# Fitting a nanobody to a helical site on ClpP

A surface that mixes exposed hydrocarbon with charge poses an awkward problem: a binder must cover the greasy side chains without stranding polar groups away from water. The protease ClpP of Bacillus thuringiensis presented such a site, where helical acidic, aromatic and aliphatic residues lay beside loops. The structures here, and the binding verdicts drawn from them, were computed rather than measured.

Target sequence: MTVKIDVKGPIISNDEAWIYDWFEMDATSPGKITKQLDNANSEDLIVSINSPGGYVDEGSEIYTALKNYSGHVEVQIVGLAASAASVIAMAGDKVRNCINQ

Starting nanobody: DVQLVESGGGLVQPGGSLRLSCAASESYIIGYDMAWYRQGPGEQRELVAVIFFDGSAKYADSVKGRFTISRDNAKNMVYLLMSNLRPEDTAVYYCNRVSREPWGQGTQVTVSS

Predicted structure:
């Protein structure tokens, strides 16, 4: 079974996540990612990325979480992977650009 | 470290307008989502408006259509234009990053006939 995870919108801190949730805006925080990884039960992941980036430290934290994940990680860039989001993309065991570069 | 200075408050009649200003160090405002909050007497601080890094803005339902948040990165300023003010808008207004300390002293807005 393959678990899908989205990295969409800005890369933000855990403390900011509530404001994006409140306004129903896309955002990605380390806590959101690690919670999904904890629930993924070492199954293969597809990580879909469409993000302009954001905070560098949070992007690095997400990179590390994906790199340490025990299952296979495929990253699919389905739009933009800029700034901190490009760092996150490098965590994949396999990376596919699902748009022309 | 960081000093946040809110200004522009005052006493105004219902229906009136005020523009609040917020200044902080360049490293604190530029590149960050910024928000205005308010705290009425005996109440908890509540969110009023957010201006996101990309320039988009969102508002609490109670102020939507009456308040406008904006920023000027060249001047390192965040603003809150308040129109059609009501007595329930009476509060001390604070600006800050989302969910961060420290807080400034705020600026008092009093709406009273």
């Amino acid at each position: 079974m393959t678990v899908k995870i989205d990295v969409k919108g800005p890369i933000i801190s855990n403390d900011e996540a509530w404001i994006y949730d409140w306004f129903e805006m896309d955002a990605t925080s380390p806590g959101k990612i690690t919670k999904q990884l904890d629930n993924a039960n070492s199954e293969d992941l597809i990580v879909s990325i469409n993000s302009p980036g954001g905070y560098v430290d949070e992007g690095s934290e997400i990179y590390t979480a994906l790199k340490n994940y025990s299952g296979h990680v495929e990253v699919q860039i389905v739009g933009l992977a800029a700034s901190a989001a490009s760092v996150i993309a490098m965590a994949g065991d396999k990376v596919r650009n699902c748009i022309n570069q | 470290d960081v000093q946040l200075v809110e200004s522009g408050g005052g006493l105004v009649q219902p229906g009136g307008s005020l523009r609040l200003s917020c200044a902080a160090s360049e490293s604190y405002i530029i590149g960050y989502d910024m928000a205005w909050y308010r705290q009425g007497p005996g109440e908890q601080r509540e969110l009023v408006a957010v201006i996101f890094f990309d320039g988009s803005a969102k508002y609490a339902d109670s102020v939507k259509g009456r308040f406008t948040i904006s920023r000027d990165n060249a001047k390192n300023m965040v603003y809150l234009l308040m129109s059609n003010l009501r007595p329930e808008d009476t509060a001390v207004y604070y600006c800050n990053r989302v969910s961060r300390e420290p807080w400034g002293q705020g600026t008092q807005v009093t709406v009273s006939s």

Numbering runs sequentially along each chain, not by an antibody scheme. Initially, the binder's Leu47, Val50, Phe52, Lys58 and Val98 covered a patch formed by the target's Trp18, Ile19, Tyr20, Phe23 and Met25. Each variant was made from, and compared with, the best design so far, called the working design. Throughout, mutated residues belong to the binder and their contact partners to ClpP.

## Ile29→Val/Tyr32→Arg/Lys58→Arg

Following these mutations, the complex showed improved predicted binding, and the variant became the working design. In CDR1, Arg32 kept the tyrosine's contact with the target's Tyr55 and added a hydrogen bond to it. In CDR2, Arg58 lay against Phe23 and Met25 as lysine had, while position 29 had no lasting partner either way. The hydrogen bond may have helped, but was not tested alone.

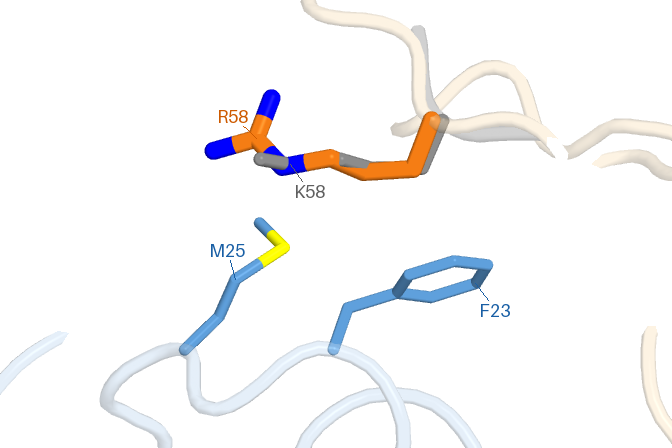
Lys58→Arg beside Phe23 and Met25, with the old side chain gray, the new one orange and target residues blue. Throughout, dashed lines are the polar contacts of just the one model drawn; only those that persist from model to model count as bonds in the text.

## Phe52→Val/Phe53→Tyr

Predicted binding after this pair was much weaker, and the binder could not be placed reliably. These CDR2 phenylalanines had covered Tyr20 and Met25 (Phe52) and Pro10 (Phe53). Valine probably lacked the reach of the first ring, although the hydroxyl added to the second may also have mattered.

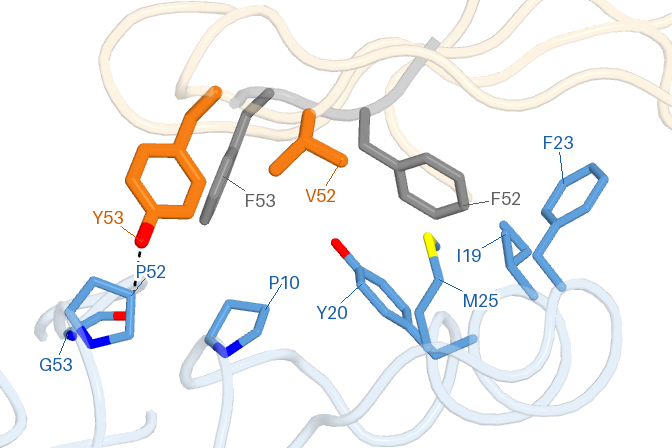
Phe52→Val/Phe53→Tyr near the target's Pro10, Ile19, Tyr20, Phe23, Met25, Pro52 and Gly53.

## Arg32→Ile/Asp33→Ser/Phe52→Asp

This variant was dropped, as it was expected to bind far worse and had no dependable orientation. The residues replaced had supplied hydrogen bonds to Tyr55 and Tyr20 and the ring over Tyr20 and Met25. A carboxylate on that hydrophobic patch would plausibly be costly to strip of water.

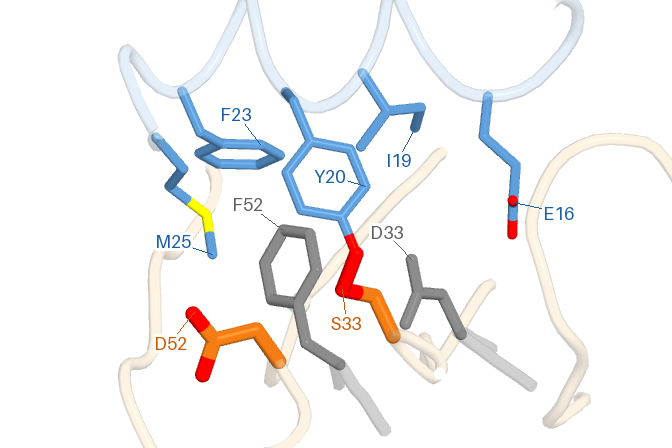
Asp33→Ser/Phe52→Asp near the target's Glu16, Ile19, Tyr20, Phe23 and Met25.

## Gly31→Asp/Arg32→Lys/Phe52→Met

The computed verdict on these mutations was detrimental. Lys32 only grazed Tyr55, without arginine's hydrogen bond, and Asp31 lost glycine's faint contact there. Met52 still reached Tyr20 and Met25, and the binder's Leu47 gained Trp18. The looser hold on Tyr55, or a flexible chain replacing a rigid ring, could explain the decline.

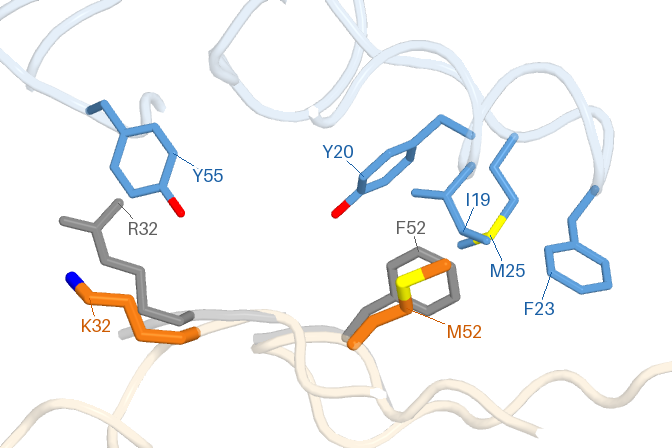
Arg32→Lys/Phe52→Met with the target's Ile19, Tyr20, Phe23, Met25 and Tyr55.

## Phe52→Leu/Phe53→Gln

This pair rendered the modelled binder less potent. Leu52 retained Met25 but lost Tyr20. Gln53 left Pro10, instead meeting Tyr55 and hydrogen bonding to the Ile11 backbone. The new contacts apparently did not repay the loss of two aromatic rings.

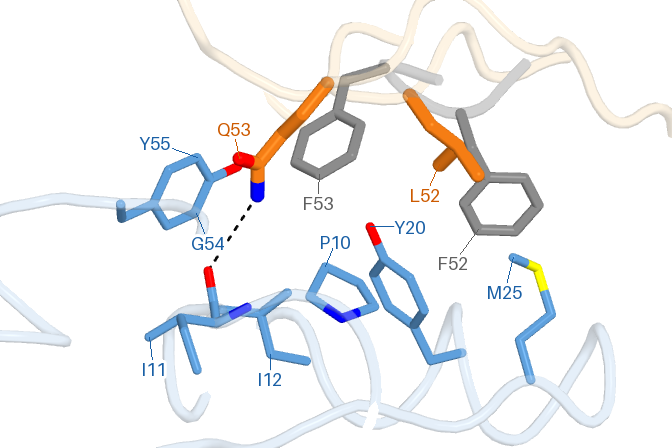
Phe52→Leu/Phe53→Gln among the target's Pro10, Ile11, Ile12, Tyr20, Met25, Gly54 and Tyr55.

## Asp33→Asn/Ser56→Ile

Following these mutations, predicted binding improved greatly, and both were carried into the working design. Asp33 in CDR1 had hydrogen bonded to Tyr20 but sat near the like-charged Glu16. Neutral Asn33 bonded to both, since an amide can donate hydrogen bonds where a carboxylate cannot. In CDR2, Ile56 reached Met25, whereas serine had lacked a stable partner. The binder's Phe52 also gained Ile19, and Phe53 gained Tyr55. Relieved repulsion and added hydrophobic cover may both have contributed.

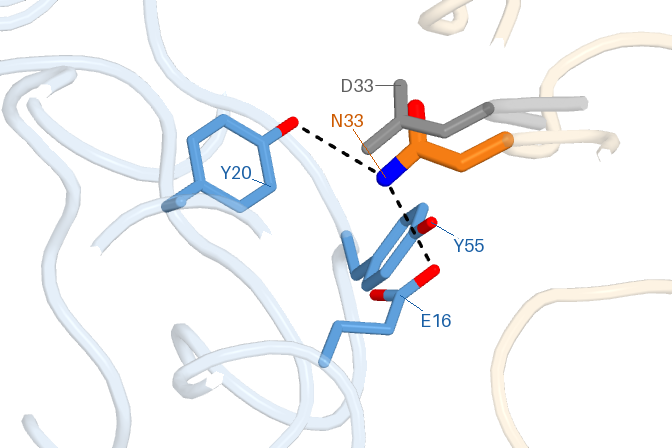
Asp33→Asn beside the target's Glu16, Tyr20 and Tyr55.

## Phe52→Leu/Val98→Leu

Binding after this change was predicted to be much weaker. Leu52 lost Ile19, and Leu98 in CDR3 kept Glu16 and Ile19 but lost Trp18. The binder's Leu47 parted from Ile19 and Phe23, and Val50 from Phe23, suggesting that shape mattered here as well as hydrophobicity.

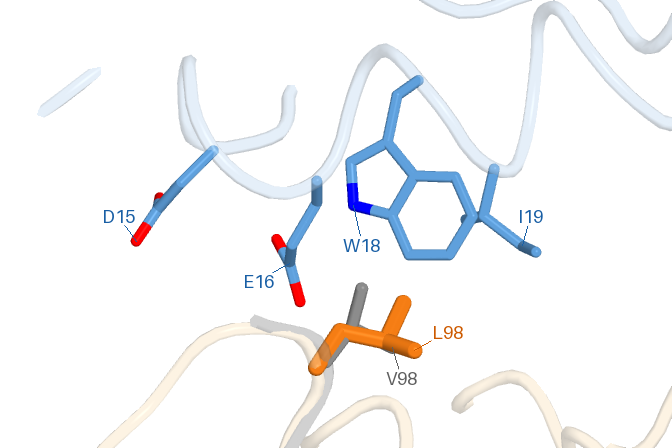
Val98→Leu beside the target's Asp15, Glu16, Trp18 and Ile19.

## Val50→Leu/Ile56→Leu

This variant was rejected, with poorer predicted binding. Leu50 in CDR2 met Ile19 and Phe23 just as valine had, but Leu56 only brushed Met25. Isoleucine, which branches nearer the backbone, perhaps fitted the methionine better.

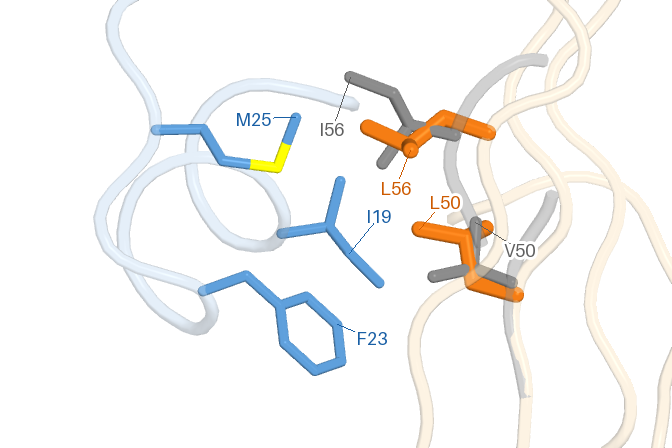
Val50→Leu/Ile56→Leu with the target's Ile19, Phe23 and Met25.

## Phe53→Ile/Val98→Leu

The modelled effect of this pair was strongly detrimental. Ile53 lost Pro10 and scarcely reached Tyr55, while the binder's Val50 left Phe23 and Ile56 left Met25. Leu98 again lost Trp18, hinting that the longer side chain disturbed the fit against the helix.

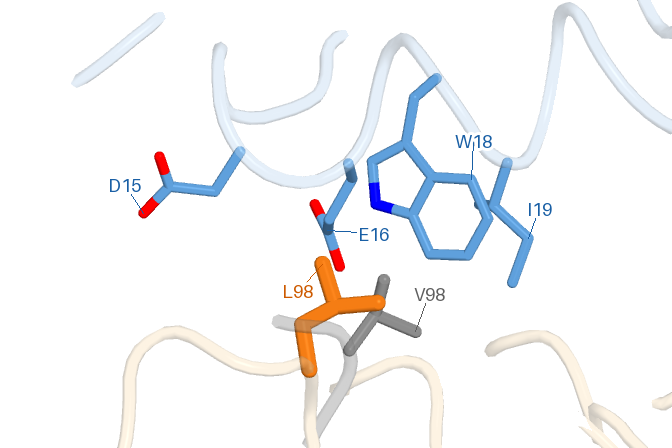
Val98→Leu near the target's Asp15, Glu16, Trp18 and Ile19.

## Arg32→Thr/Ile56→Thr/Ser99→Trp

These mutations rendered the binder far less potent in prediction. The shorter threonines made only marginal contact with Tyr55 and Met25, respectively, and the binder's Phe53 lost Tyr55. In CDR3, Trp99 traded serine's hydrogen bond to Trp18 for a glancing touch, so its bulk seemingly bought little.

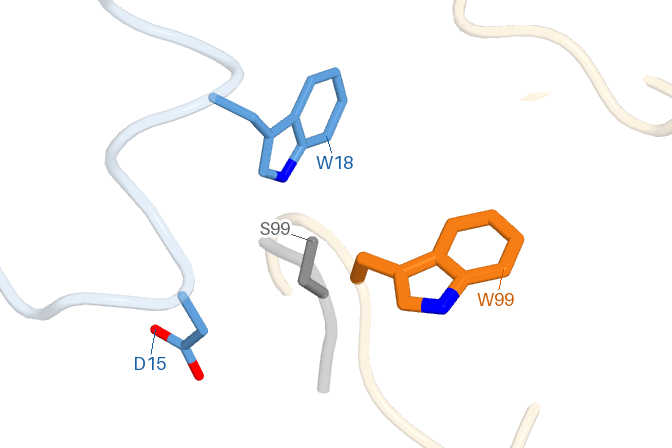
Ser99→Trp beside the target's Asp15 and Trp18.

## Phe53→Tyr/Tyr59→Val

Following this pair, the complex showed impaired predicted binding. Tyr53 kept Pro10 but lost Tyr55, as did the binder's Arg32. Position 59 in CDR2 skimmed Phe23 before and after, which made the uncovering of Tyr55 the likelier cause.

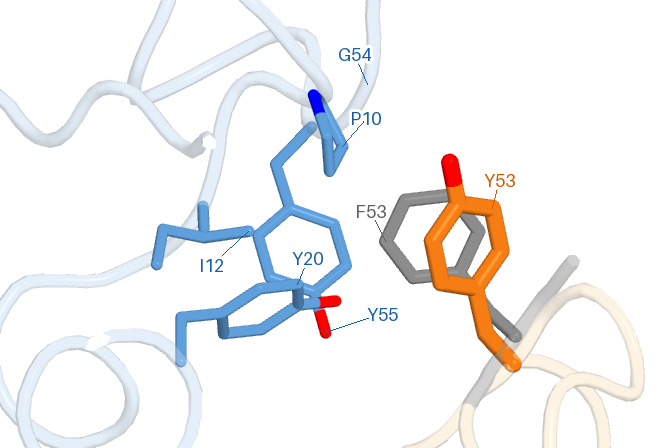
Phe53→Tyr among the target's Pro10, Ile12, Tyr20, Gly54 and Tyr55.

## Phe52→Val/Arg58→Met/Ser99→Leu

Computed binding after these mutations was far weaker, and no credible complex emerged. They removed the ring over Ile19, Tyr20 and Met25, the arginine along Phe23 and Met25, and the hydroxyl bonded to Trp18. Valine at 52 had accompanied such a collapse before, making it a suspect.

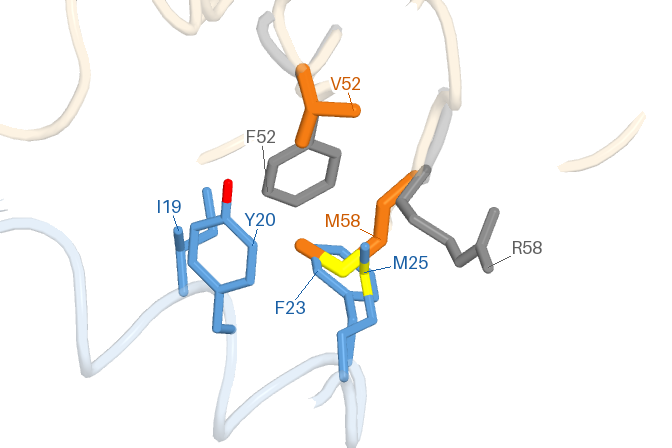
Phe52→Val/Arg58→Met laid onto the working design's pose, near the target's Ile19, Tyr20, Phe23 and Met25.

## Phe52→Tyr/Phe53→Asp/Arg100→Tyr

This variant was discarded, being expected to bind much worse. Tyr52 preserved the ring's contacts and added a hydrogen bond to the Ile19 backbone. However, Asp53 abandoned Pro10 and Tyr55, and Tyr100 in CDR3 forfeited arginine's salt bridge with Asp15. The binder's Ser99 lost its bond to Trp18, though Val98 gained a backbone bond there. The losses at 53 and 100 probably dominated, leaving the merit of Tyr52 unresolved.

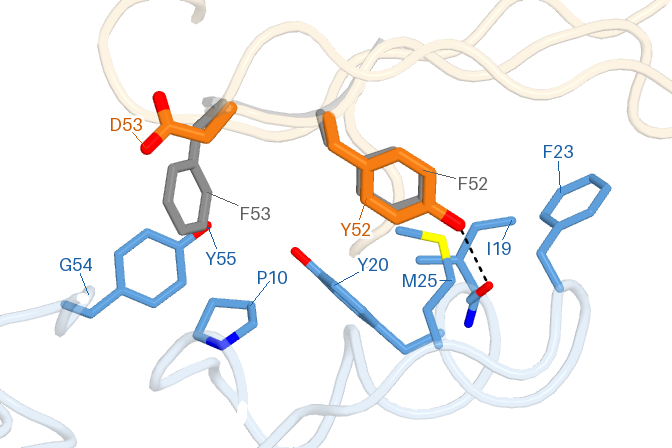
Phe52→Tyr/Phe53→Asp with the target's Pro10, Ile19, Tyr20, Phe23, Met25, Gly54 and Tyr55.

## Arg32→Tyr/Arg58→Lys/Tyr59→Ser

These mutations were essentially inconsequential for predicted binding, and the working design stood. Tyr32 rested against Tyr55 like Arg32, which by now showed no hydrogen bond there. Lys58 still spanned Phe23 and Met25, and Ser59 remained at the fringe of Phe23. These positions appeared tolerant so long as their contacts survived.

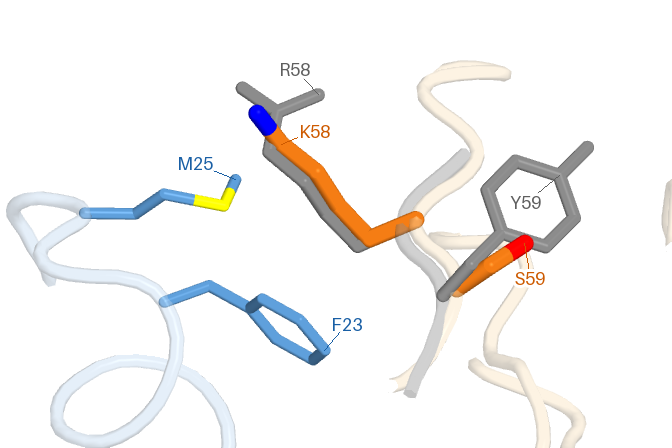
Arg58→Lys/Tyr59→Ser beside the target's Phe23 and Met25.

## Arg32→Met/Asn33→Ser/Arg58→Ala

This combination rendered the modelled binder less potent. Met32 hardly met Tyr55, Ser33 bonded to Glu16 but not Tyr20, and Ala58 kept Phe23 but not Met25. The binder's Ile56 also lost Met25, while Phe53 gained Gly54. Shorter side chains at 33 and 58 seemed unable to span two partners.

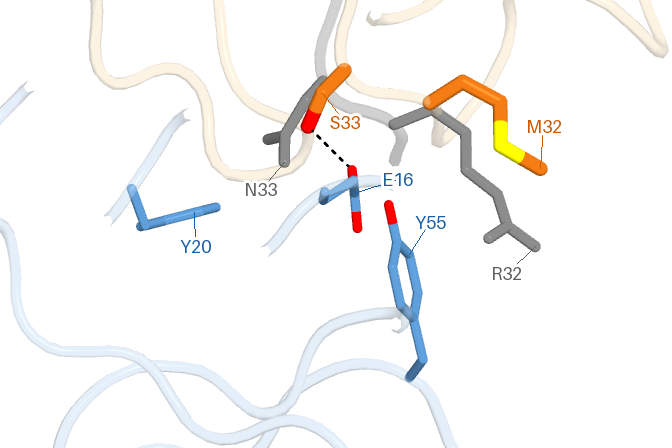
Arg32→Met/Asn33→Ser with the target's Glu16, Tyr20 and Tyr55.

## Phe52→Ser/Tyr59→Arg

Following this pair, predicted binding was severely impaired and the binder's placement became uncertain. Tyr59 had been peripheral to Phe23, so the likelier cause was that small, polar Ser52 could not cover Ile19, Tyr20 and Met25.

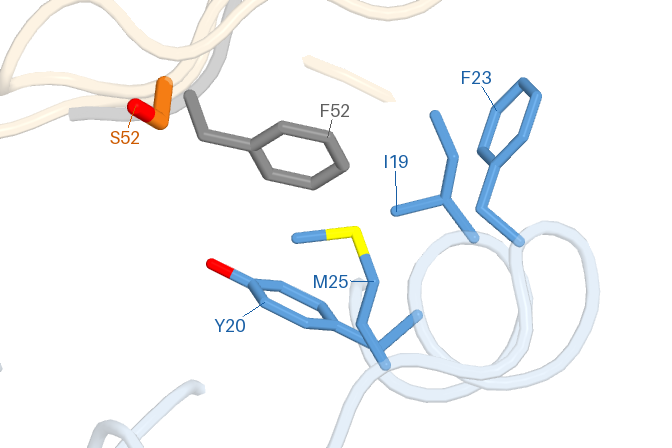
Phe52→Ser laid onto the working design's pose, near the target's Ile19, Tyr20, Phe23 and Met25.

## The resulting design

The best design carried Ile29→Val/Tyr32→Arg/Asp33→Asn/Ser56→Ile/Lys58→Arg. Its interface was modelled with confidence, and its predicted binding far exceeded that of the starting nanobody.

Final nanobody: DVQLVESGGGLVQPGGSLRLSCAASESYVIGRNMAWYRQGPGEQRELVAVIFFDGIARYADSVKGRFTISRDNAKNMVYLLMSNLRPEDTAVYYCNRVSREPWGQGTQVTVSS

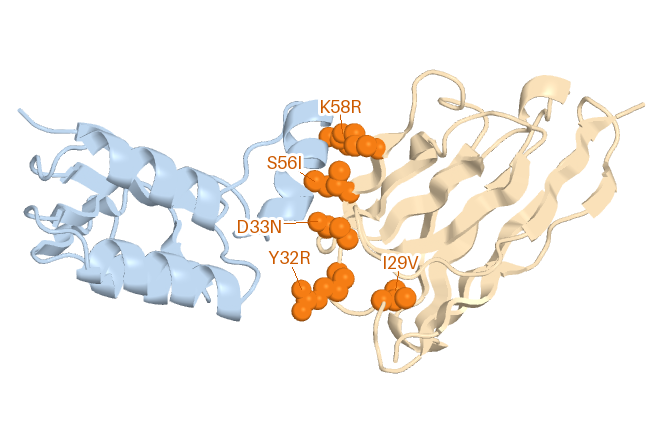
The whole final complex, with ClpP pale blue, the binder pale orange and side chains differing from the start as orange spheres.

## What this site asks of a binder

Because mutations always came in groups, each preference remained an inference. The predictions favored close hydrophobic cover of the target's Trp18, Ile19, Tyr20, Phe23 and Met25, supplied by the binder's Leu47, Val50, Phe52, Ile56 and Val98, with a long arginine or lysine at 58. They also favored phenylalanine at 53 against Pro10 and Tyr55, supported by arginine or tyrosine at 32. The polar edge suited a neutral amide at 33 between Glu16 and Tyr20, a small hydroxyl at 99 for Trp18, and a positive charge at 100 for Asp15.

The predictions disfavored acidic residues facing Glu16 or the hydrophobic surfaces, and leucine in place of the β-branched residues at 50, 56 and 98. Above all, they argued against shrinking Phe52: every variant with valine, serine or aspartate there lacked a reliably modelled complex.